# Designing a minibinder against a SET domain-containing protein

Target sequence: MPELRVDSSPIAGRGLFAVESLPAGTVVLRPEAPVHETGPVNHACDPNLGWAGDALVALRDVAAGEELVVDYAMSTADPDWFLRCHCPSYRCRQMVEGTDWRIPQLQARYAGHWAPEVQRLVDSG

Starting minibinder: GAIDRLVELLREIKANNGEATEEQMREIFQLKKQLSPEQKERFIFVMAGIRHDKMSPDEAEAILRQ

All structures are models, and computation rather than measurement decides whether a change strengthens binding, weakens it or leaves it alone.

## Between the target's Pro79 and Arg93

What does Ile44Val do in the binder's helix 3?

Prediction: The variant underperforms the starting design in silico. Ile44 rests against target Arg93, whereas the valine variant cannot be placed reliably on the target. Losing a methyl group may loosen this packing. The starting design remains the template for further changes.

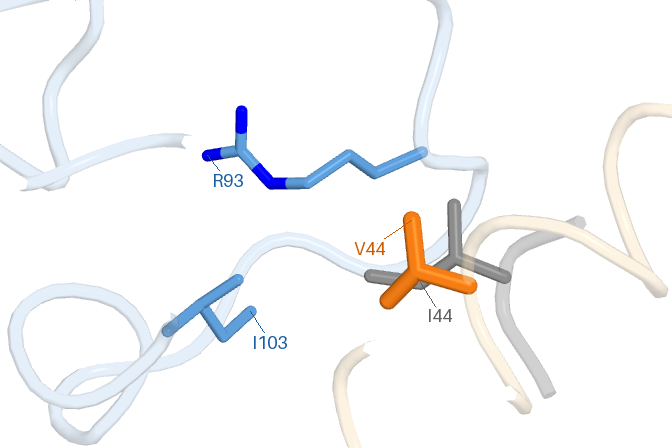
Ile44Val beside target Arg93 and Ile103, with the old side chain gray, the new one orange and target residues blue. In every panel, a dashed line is a polar contact in that particular model; the text follows the consensus of the predictions, so the two can differ.

How does Phe29His + Arg51His + His52Arg compare?

Prediction: It comes out ahead and becomes the template. In helix 2, Phe29 lay against the target's Asp80, Trp81, Phe82, Met95 and Glu97. His29 keeps the last three contacts and adds hydrogen bonds to Glu97 and the Pro79 backbone, so a polar ring seems to suit this partly greasy, partly acidic patch.

In helix 3, His51 touches target Gln94 as Arg51 did. His52 had no lasting partner, but the longer Arg52 lies against target Tyr90 and hydrogen-bonds to the backbone of Ser89 and Tyr90. Binder Lys40 also gains a salt bridge to target Asp100. No single change can take the credit.

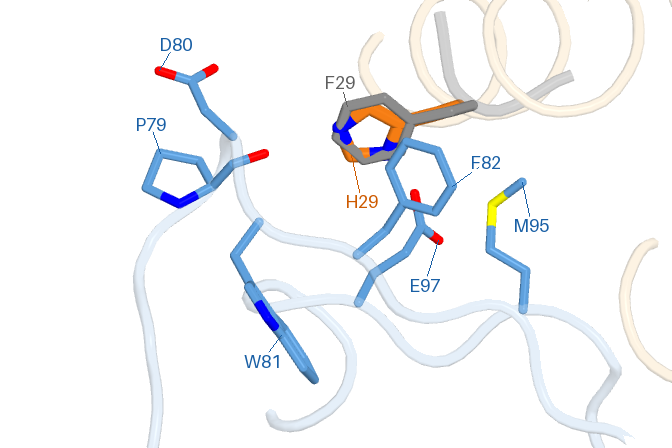
Phe29His with target Pro79, Asp80, Trp81, Phe82, Met95 and Glu97.

What follows from Lys54Glu, in the loop after helix 3?

Prediction: Predicted affinity increases, and Glu54 joins the template. Lys54 made no consistent contact, while glutamate hydrogen-bonds to target Tyr90. A carboxylate is a good acceptor for a tyrosine hydroxyl, which plausibly explains the gain.

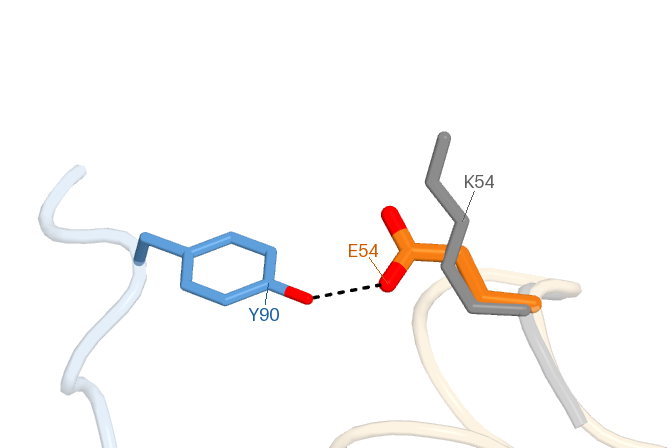
Lys54Glu near target Tyr90.

## Along the binder's helices 2 and 3

What is the effect of His29Ser + Arg52Leu + Glu54Tyr?

Prediction: This is a much poorer predicted binder than the template, with no dependable model of the complex. Serine is probably too small to span the patch His29 covers, and both binder residues that engaged target Tyr90 are replaced. Any of these losses could matter.

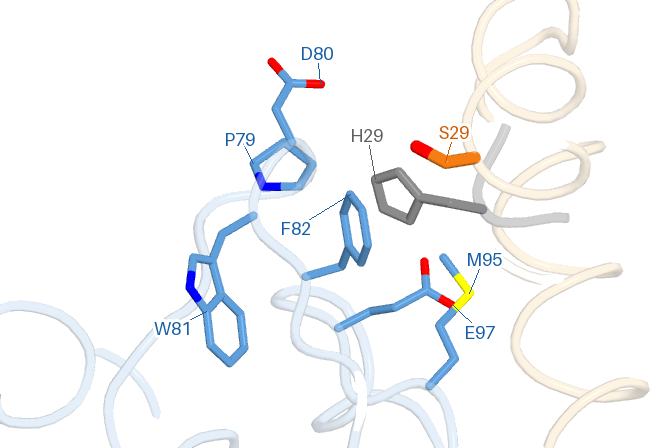
His29Ser among target Pro79, Asp80, Trp81, Phe82, Met95 and Glu97.

How does the template respond to Glu22Arg + Ala48Thr?

Prediction: Predicted affinity decreases sharply, and the binder's position becomes uncertain. Glu22, in helix 2, formed a salt bridge with target Arg84, so arginine would bring like charges together. Ala48, in helix 3, only grazed target Cys92 and Gln94, where branched threonine may fit less well.

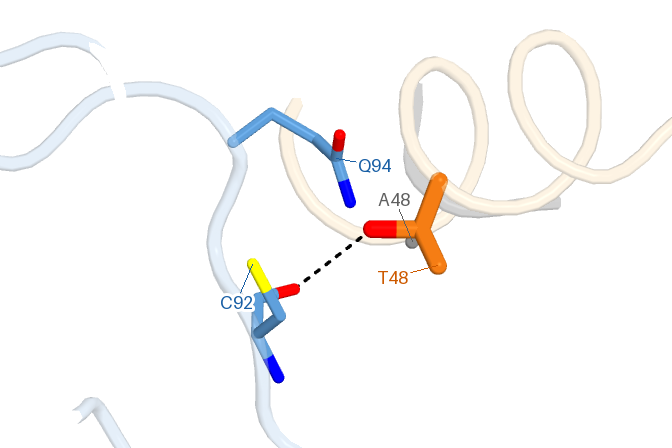
Ala48Thr beside target Cys92 and Gln94.

What happens with Glu41Asn, in helix 3?

Prediction: The change is expected to hurt. Glu41 touches target Ile103 and hydrogen-bonds to the backbone of Gln105. Asn41 contacts both residues and still hydrogen-bonds to Gln105, but no longer through its backbone. The shorter side chain may lack the necessary reach.

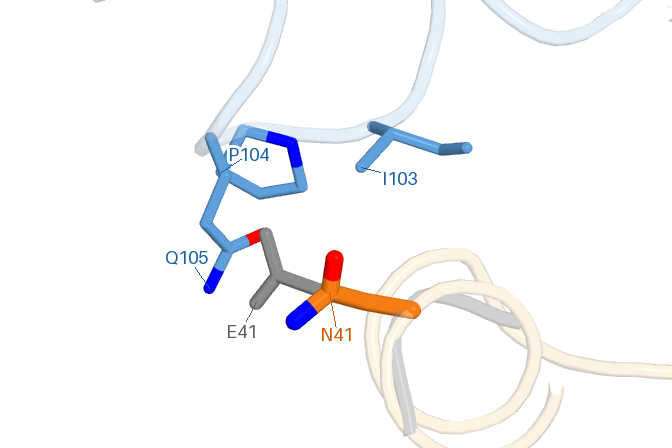
Glu41Asn with target Ile103, Pro104 and Gln105.

Where does His29Phe + Ala48Asn stand?

Prediction: It comes out far behind the template. Phe29 regains its original packing but cannot make histidine's hydrogen bonds to target Pro79 and Glu97. Asn48 adds hydrogen bonds to target Gln94 and the Cys92 backbone, while binder Lys40 loses its salt bridge to target Asp100. New hydrogen bonds in one place do not guarantee a net gain.

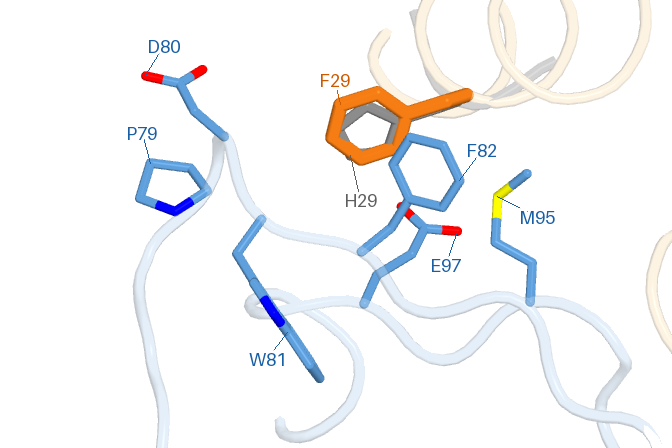
His29Phe against target Pro79, Asp80, Trp81, Phe82, Met95 and Glu97.

What about Lys32Arg + Arg52Asp?

Prediction: The pair underperforms badly in silico. In helix 2, Arg32 preserves lysine's salt bridge to target Glu97, though its packing shifts from Glu97 to Met95. Short, acidic Asp52 loses contact with target Tyr90, and binder Glu54 loses its hydrogen bond there too. That disruption is the likelier cause, although neither change is tested alone.

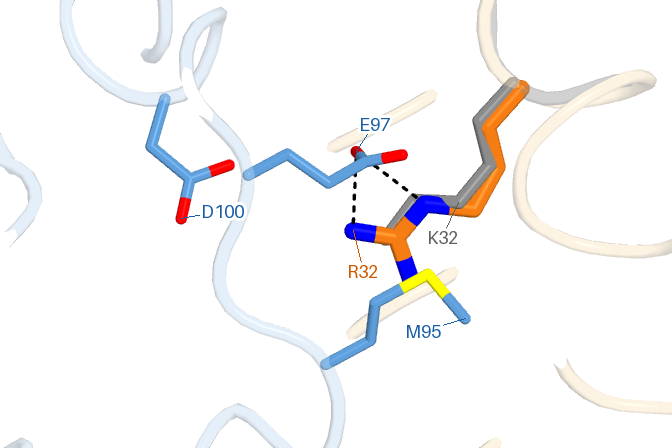
Lys32Arg near target Met95, Glu97 and Asp100.

How does His29Val + Glu54Leu fare?

Prediction: Predicted affinity decreases steeply, and no trustworthy arrangement emerges. Both replacements are hydrocarbon side chains, unable to reproduce the hydrogen bonds from His29 to target Pro79 and Glu97 or from Glu54 to target Tyr90.

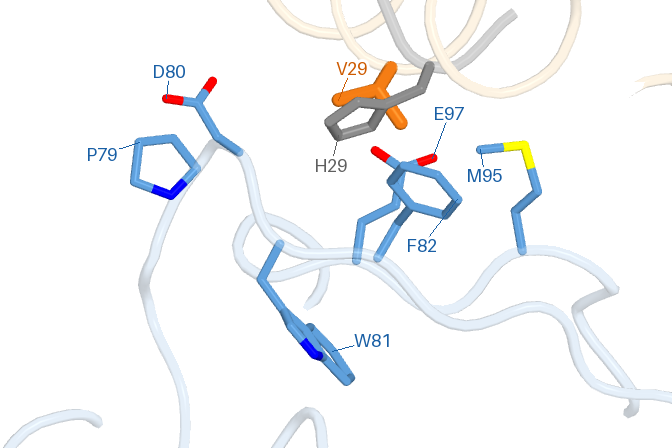
His29Val facing target Pro79, Asp80, Trp81, Phe82, Met95 and Glu97.

What comes of Ile28Leu + Lys33His + Ala48Val?

Prediction: The combination is expected to hurt greatly, and its placement is unreliable. In helix 2, leucine reshapes the side chain that met target Met95, and mostly uncharged histidine is a doubtful substitute in Lys33's salt bridge to target Asp80. Val48 adds bulk near target Cys92 and Gln94. Their effects cannot be separated.

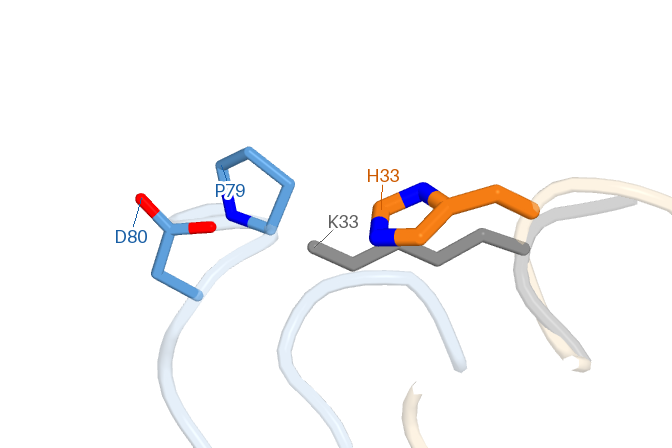
Lys33His beside target Pro79 and Asp80.

## The target's Gln105 and the binder's periphery

What does Glu41Gln do?

Prediction: Predicted affinity is about unchanged, and the template keeps Glu41. Glutamine retains the contact with target Ile103 and the hydrogen bond to the Gln105 backbone, and also rests on Pro104 and Gln105. Taken with the asparagine result, this suggests that length matters more here than negative charge.

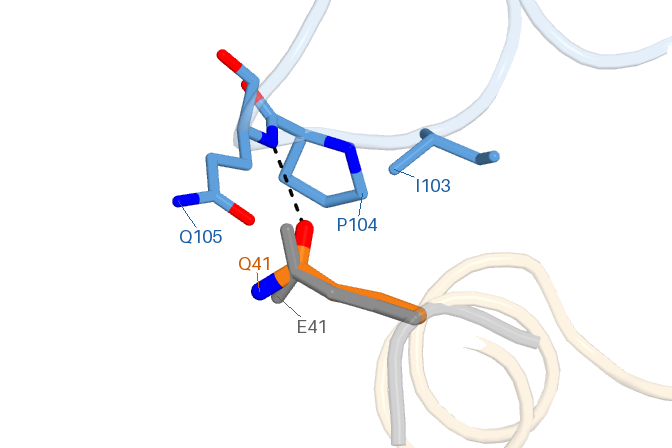
Glu41Gln with target Ile103, Pro104 and Gln105.

And Ser56Thr, in the loop after helix 3?

Prediction: The variant roughly ties with the template and is not carried forward. Neither side chain engages the target consistently. Binder Glu41 picks up a contact with target Pro104, to no evident benefit.

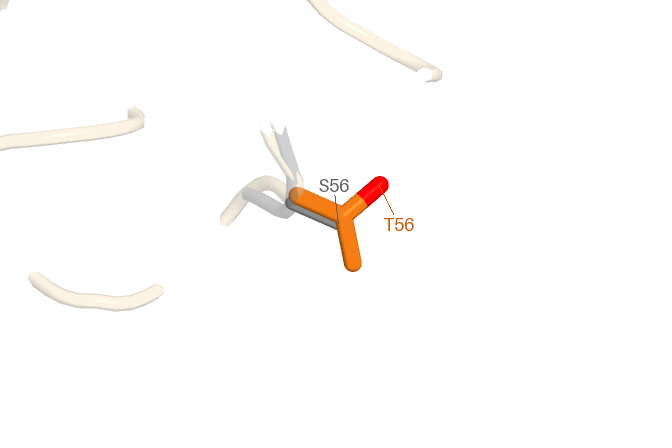
Ser56Thr, with no target residue close enough to draw.

How does Lys14Phe + Glu41Gln + Glu54Lys perform?

Prediction: It falls far behind, without a credible modelled complex. Gln41 was neutral alone, so suspicion falls on the other changes. Lys54 gives up glutamate's hydrogen bond to target Tyr90. Phe14 replaces a helix 1 lysine with no regular target partner, so contacts say little about its role.

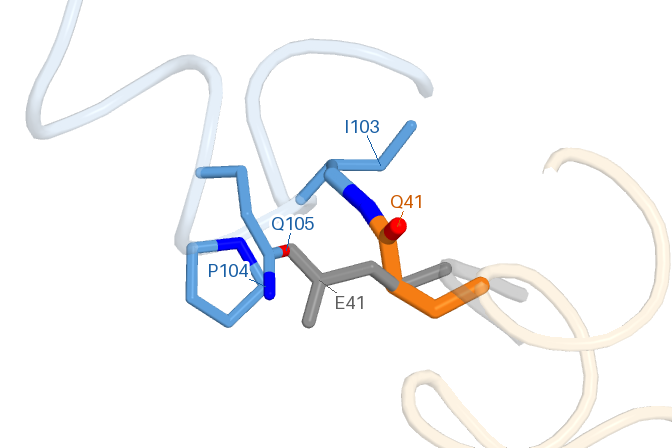
Glu41Gln near target Ile103, Pro104 and Gln105.

## The target's Gln94 and the flanking contacts

What results from Ile44Val + Met47Phe, both in helix 3?

Prediction: The variant outperforms the template in silico and replaces it. Val44 keeps isoleucine's contact with target Arg93. Met47 only brushed target Gln94, whereas the broad ring of Phe47 settles against it. Binder Lys40 and Glu41 also gain packing on target Asp100 and Pro104, respectively. Since Ile44Val alone hurt the starting design, Phe47 is a plausible source of the gain, but it is not tested separately and the template has changed since then.

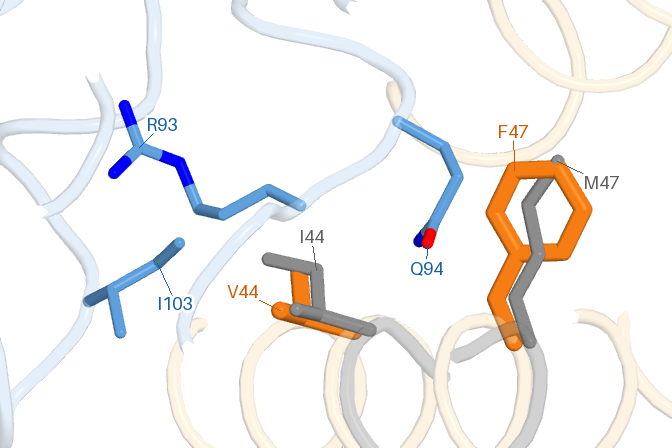
Ile44Val + Met47Phe with target Arg93, Gln94 and Ile103.

What does Glu22Met + His29Met do to this template?

Prediction: It yields a far poorer predicted binder whose position is unresolved. Met22 cannot form a salt bridge with target Arg84. Met29 might still fill space near target Phe82 and Met95, but lacks histidine's hydrogen-bonding ring.

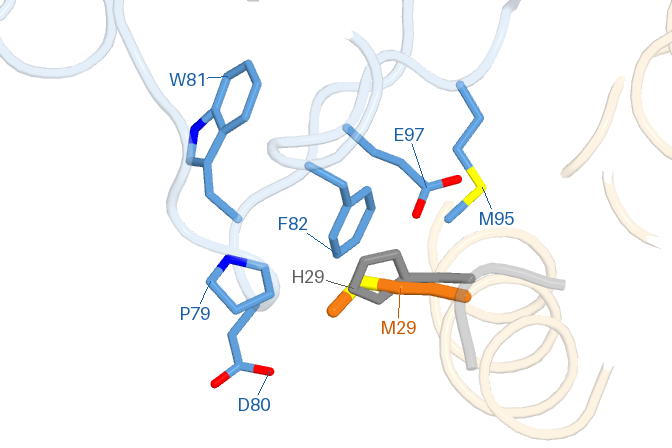
His29Met among target Pro79, Asp80, Trp81, Phe82, Met95 and Glu97.

What is the effect of Ala48Leu?

Prediction: Predicted affinity decreases markedly. Like alanine, leucine only skims target Cys92 and Gln94, and it now brushes Tyr90 as well. The backbone of binder Phe47 gains a hydrogen bond to target Gln94, but binder Arg52 loses its bond to the target's Tyr90 backbone. The extra bulk may disturb the fit against this loop, consistent with the poor showing of the variants carrying Thr48, Asn48 or Val48.

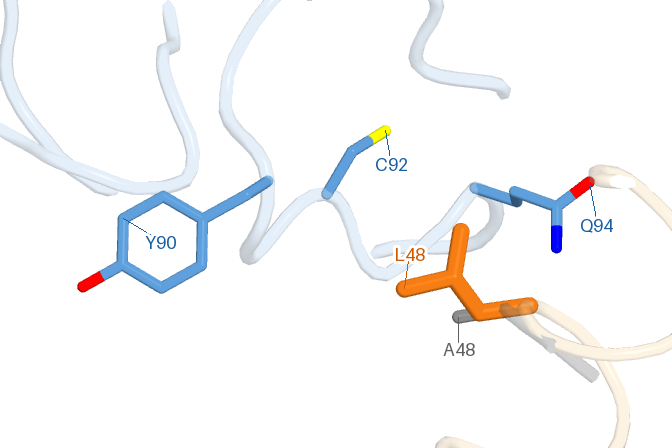
Ala48Leu beside target Tyr90, Cys92 and Gln94.

How does Lys33Phe + Glu41Arg turn out?

Prediction: It comes out well behind, with no reliable docking arrangement. Phe33 removes the salt bridge to target Asp80. Arg41 puts a longer, positive side chain where glutamate fitted against target Ile103, Pro104 and the Gln105 backbone. Either could be responsible.

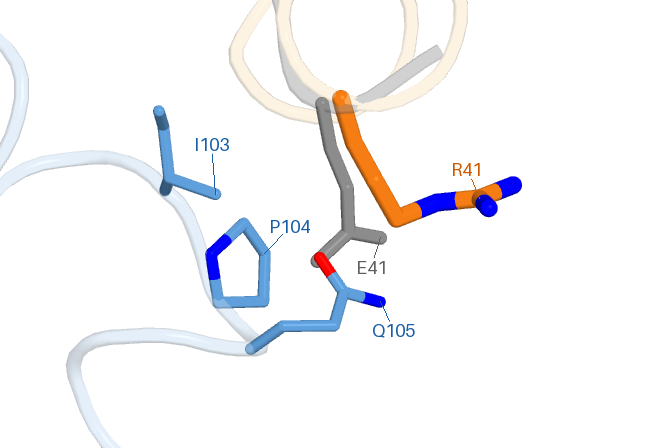
Glu41Arg near target Ile103, Pro104 and Gln105.

## What this target wants

The best design carries Phe29His + Ile44Val + Met47Phe + Arg51His + His52Arg + Lys54Glu. It far outperforms the starting design in silico, and its interface is modelled with confidence.

Final sequence: GAIDRLVELLREIKANNGEATEEQMREIHQLKKQLSPEQKERFVFVFAGIHRDEMSPDEAEAILRQ

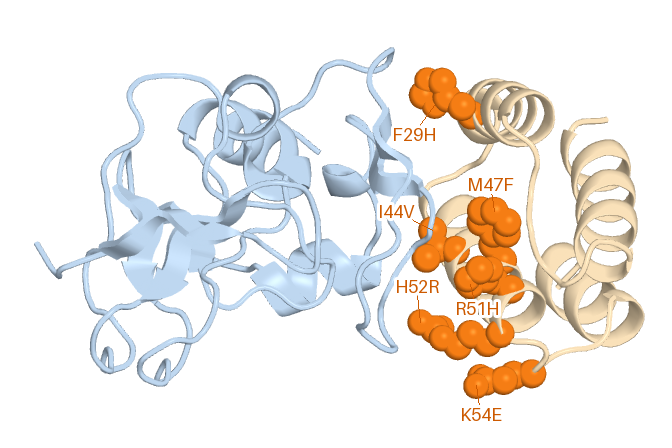
The final complex, with the target pale blue, the binder pale orange and side chains that differ from the start as orange spheres.

On binder helix 2, the predictions favor complementary charges: Glu22 opposite target Arg84, Lys32 opposite Glu97 and Lys33 opposite Asp80. Binder Met25 and Ile28 cover target Met95. Position 29 appears to suit histidine, which both packs and hydrogen-bonds, although it was only ever changed alongside other residues.

On binder helix 3, the favored design pairs Lys40 with target Glu97 and Asp100, Val44 with Arg93, and Phe47 and His51 with Gln94. Binder position 41 prefers glutamate or glutamine to reach the target's Gln105 backbone, and position 48 does best as small alanine. The target's Tyr90 is served by long, hydrogen-donating Arg52 and by an acceptor, Glu54, on the binder.

The predictions argue against enlarging binder residue 48 or shortening residue 41. With less certainty, since those changes came in combinations, they also discourage removing the salt bridges or the hydrogen bonds made by binder residues 29, 52 and 54.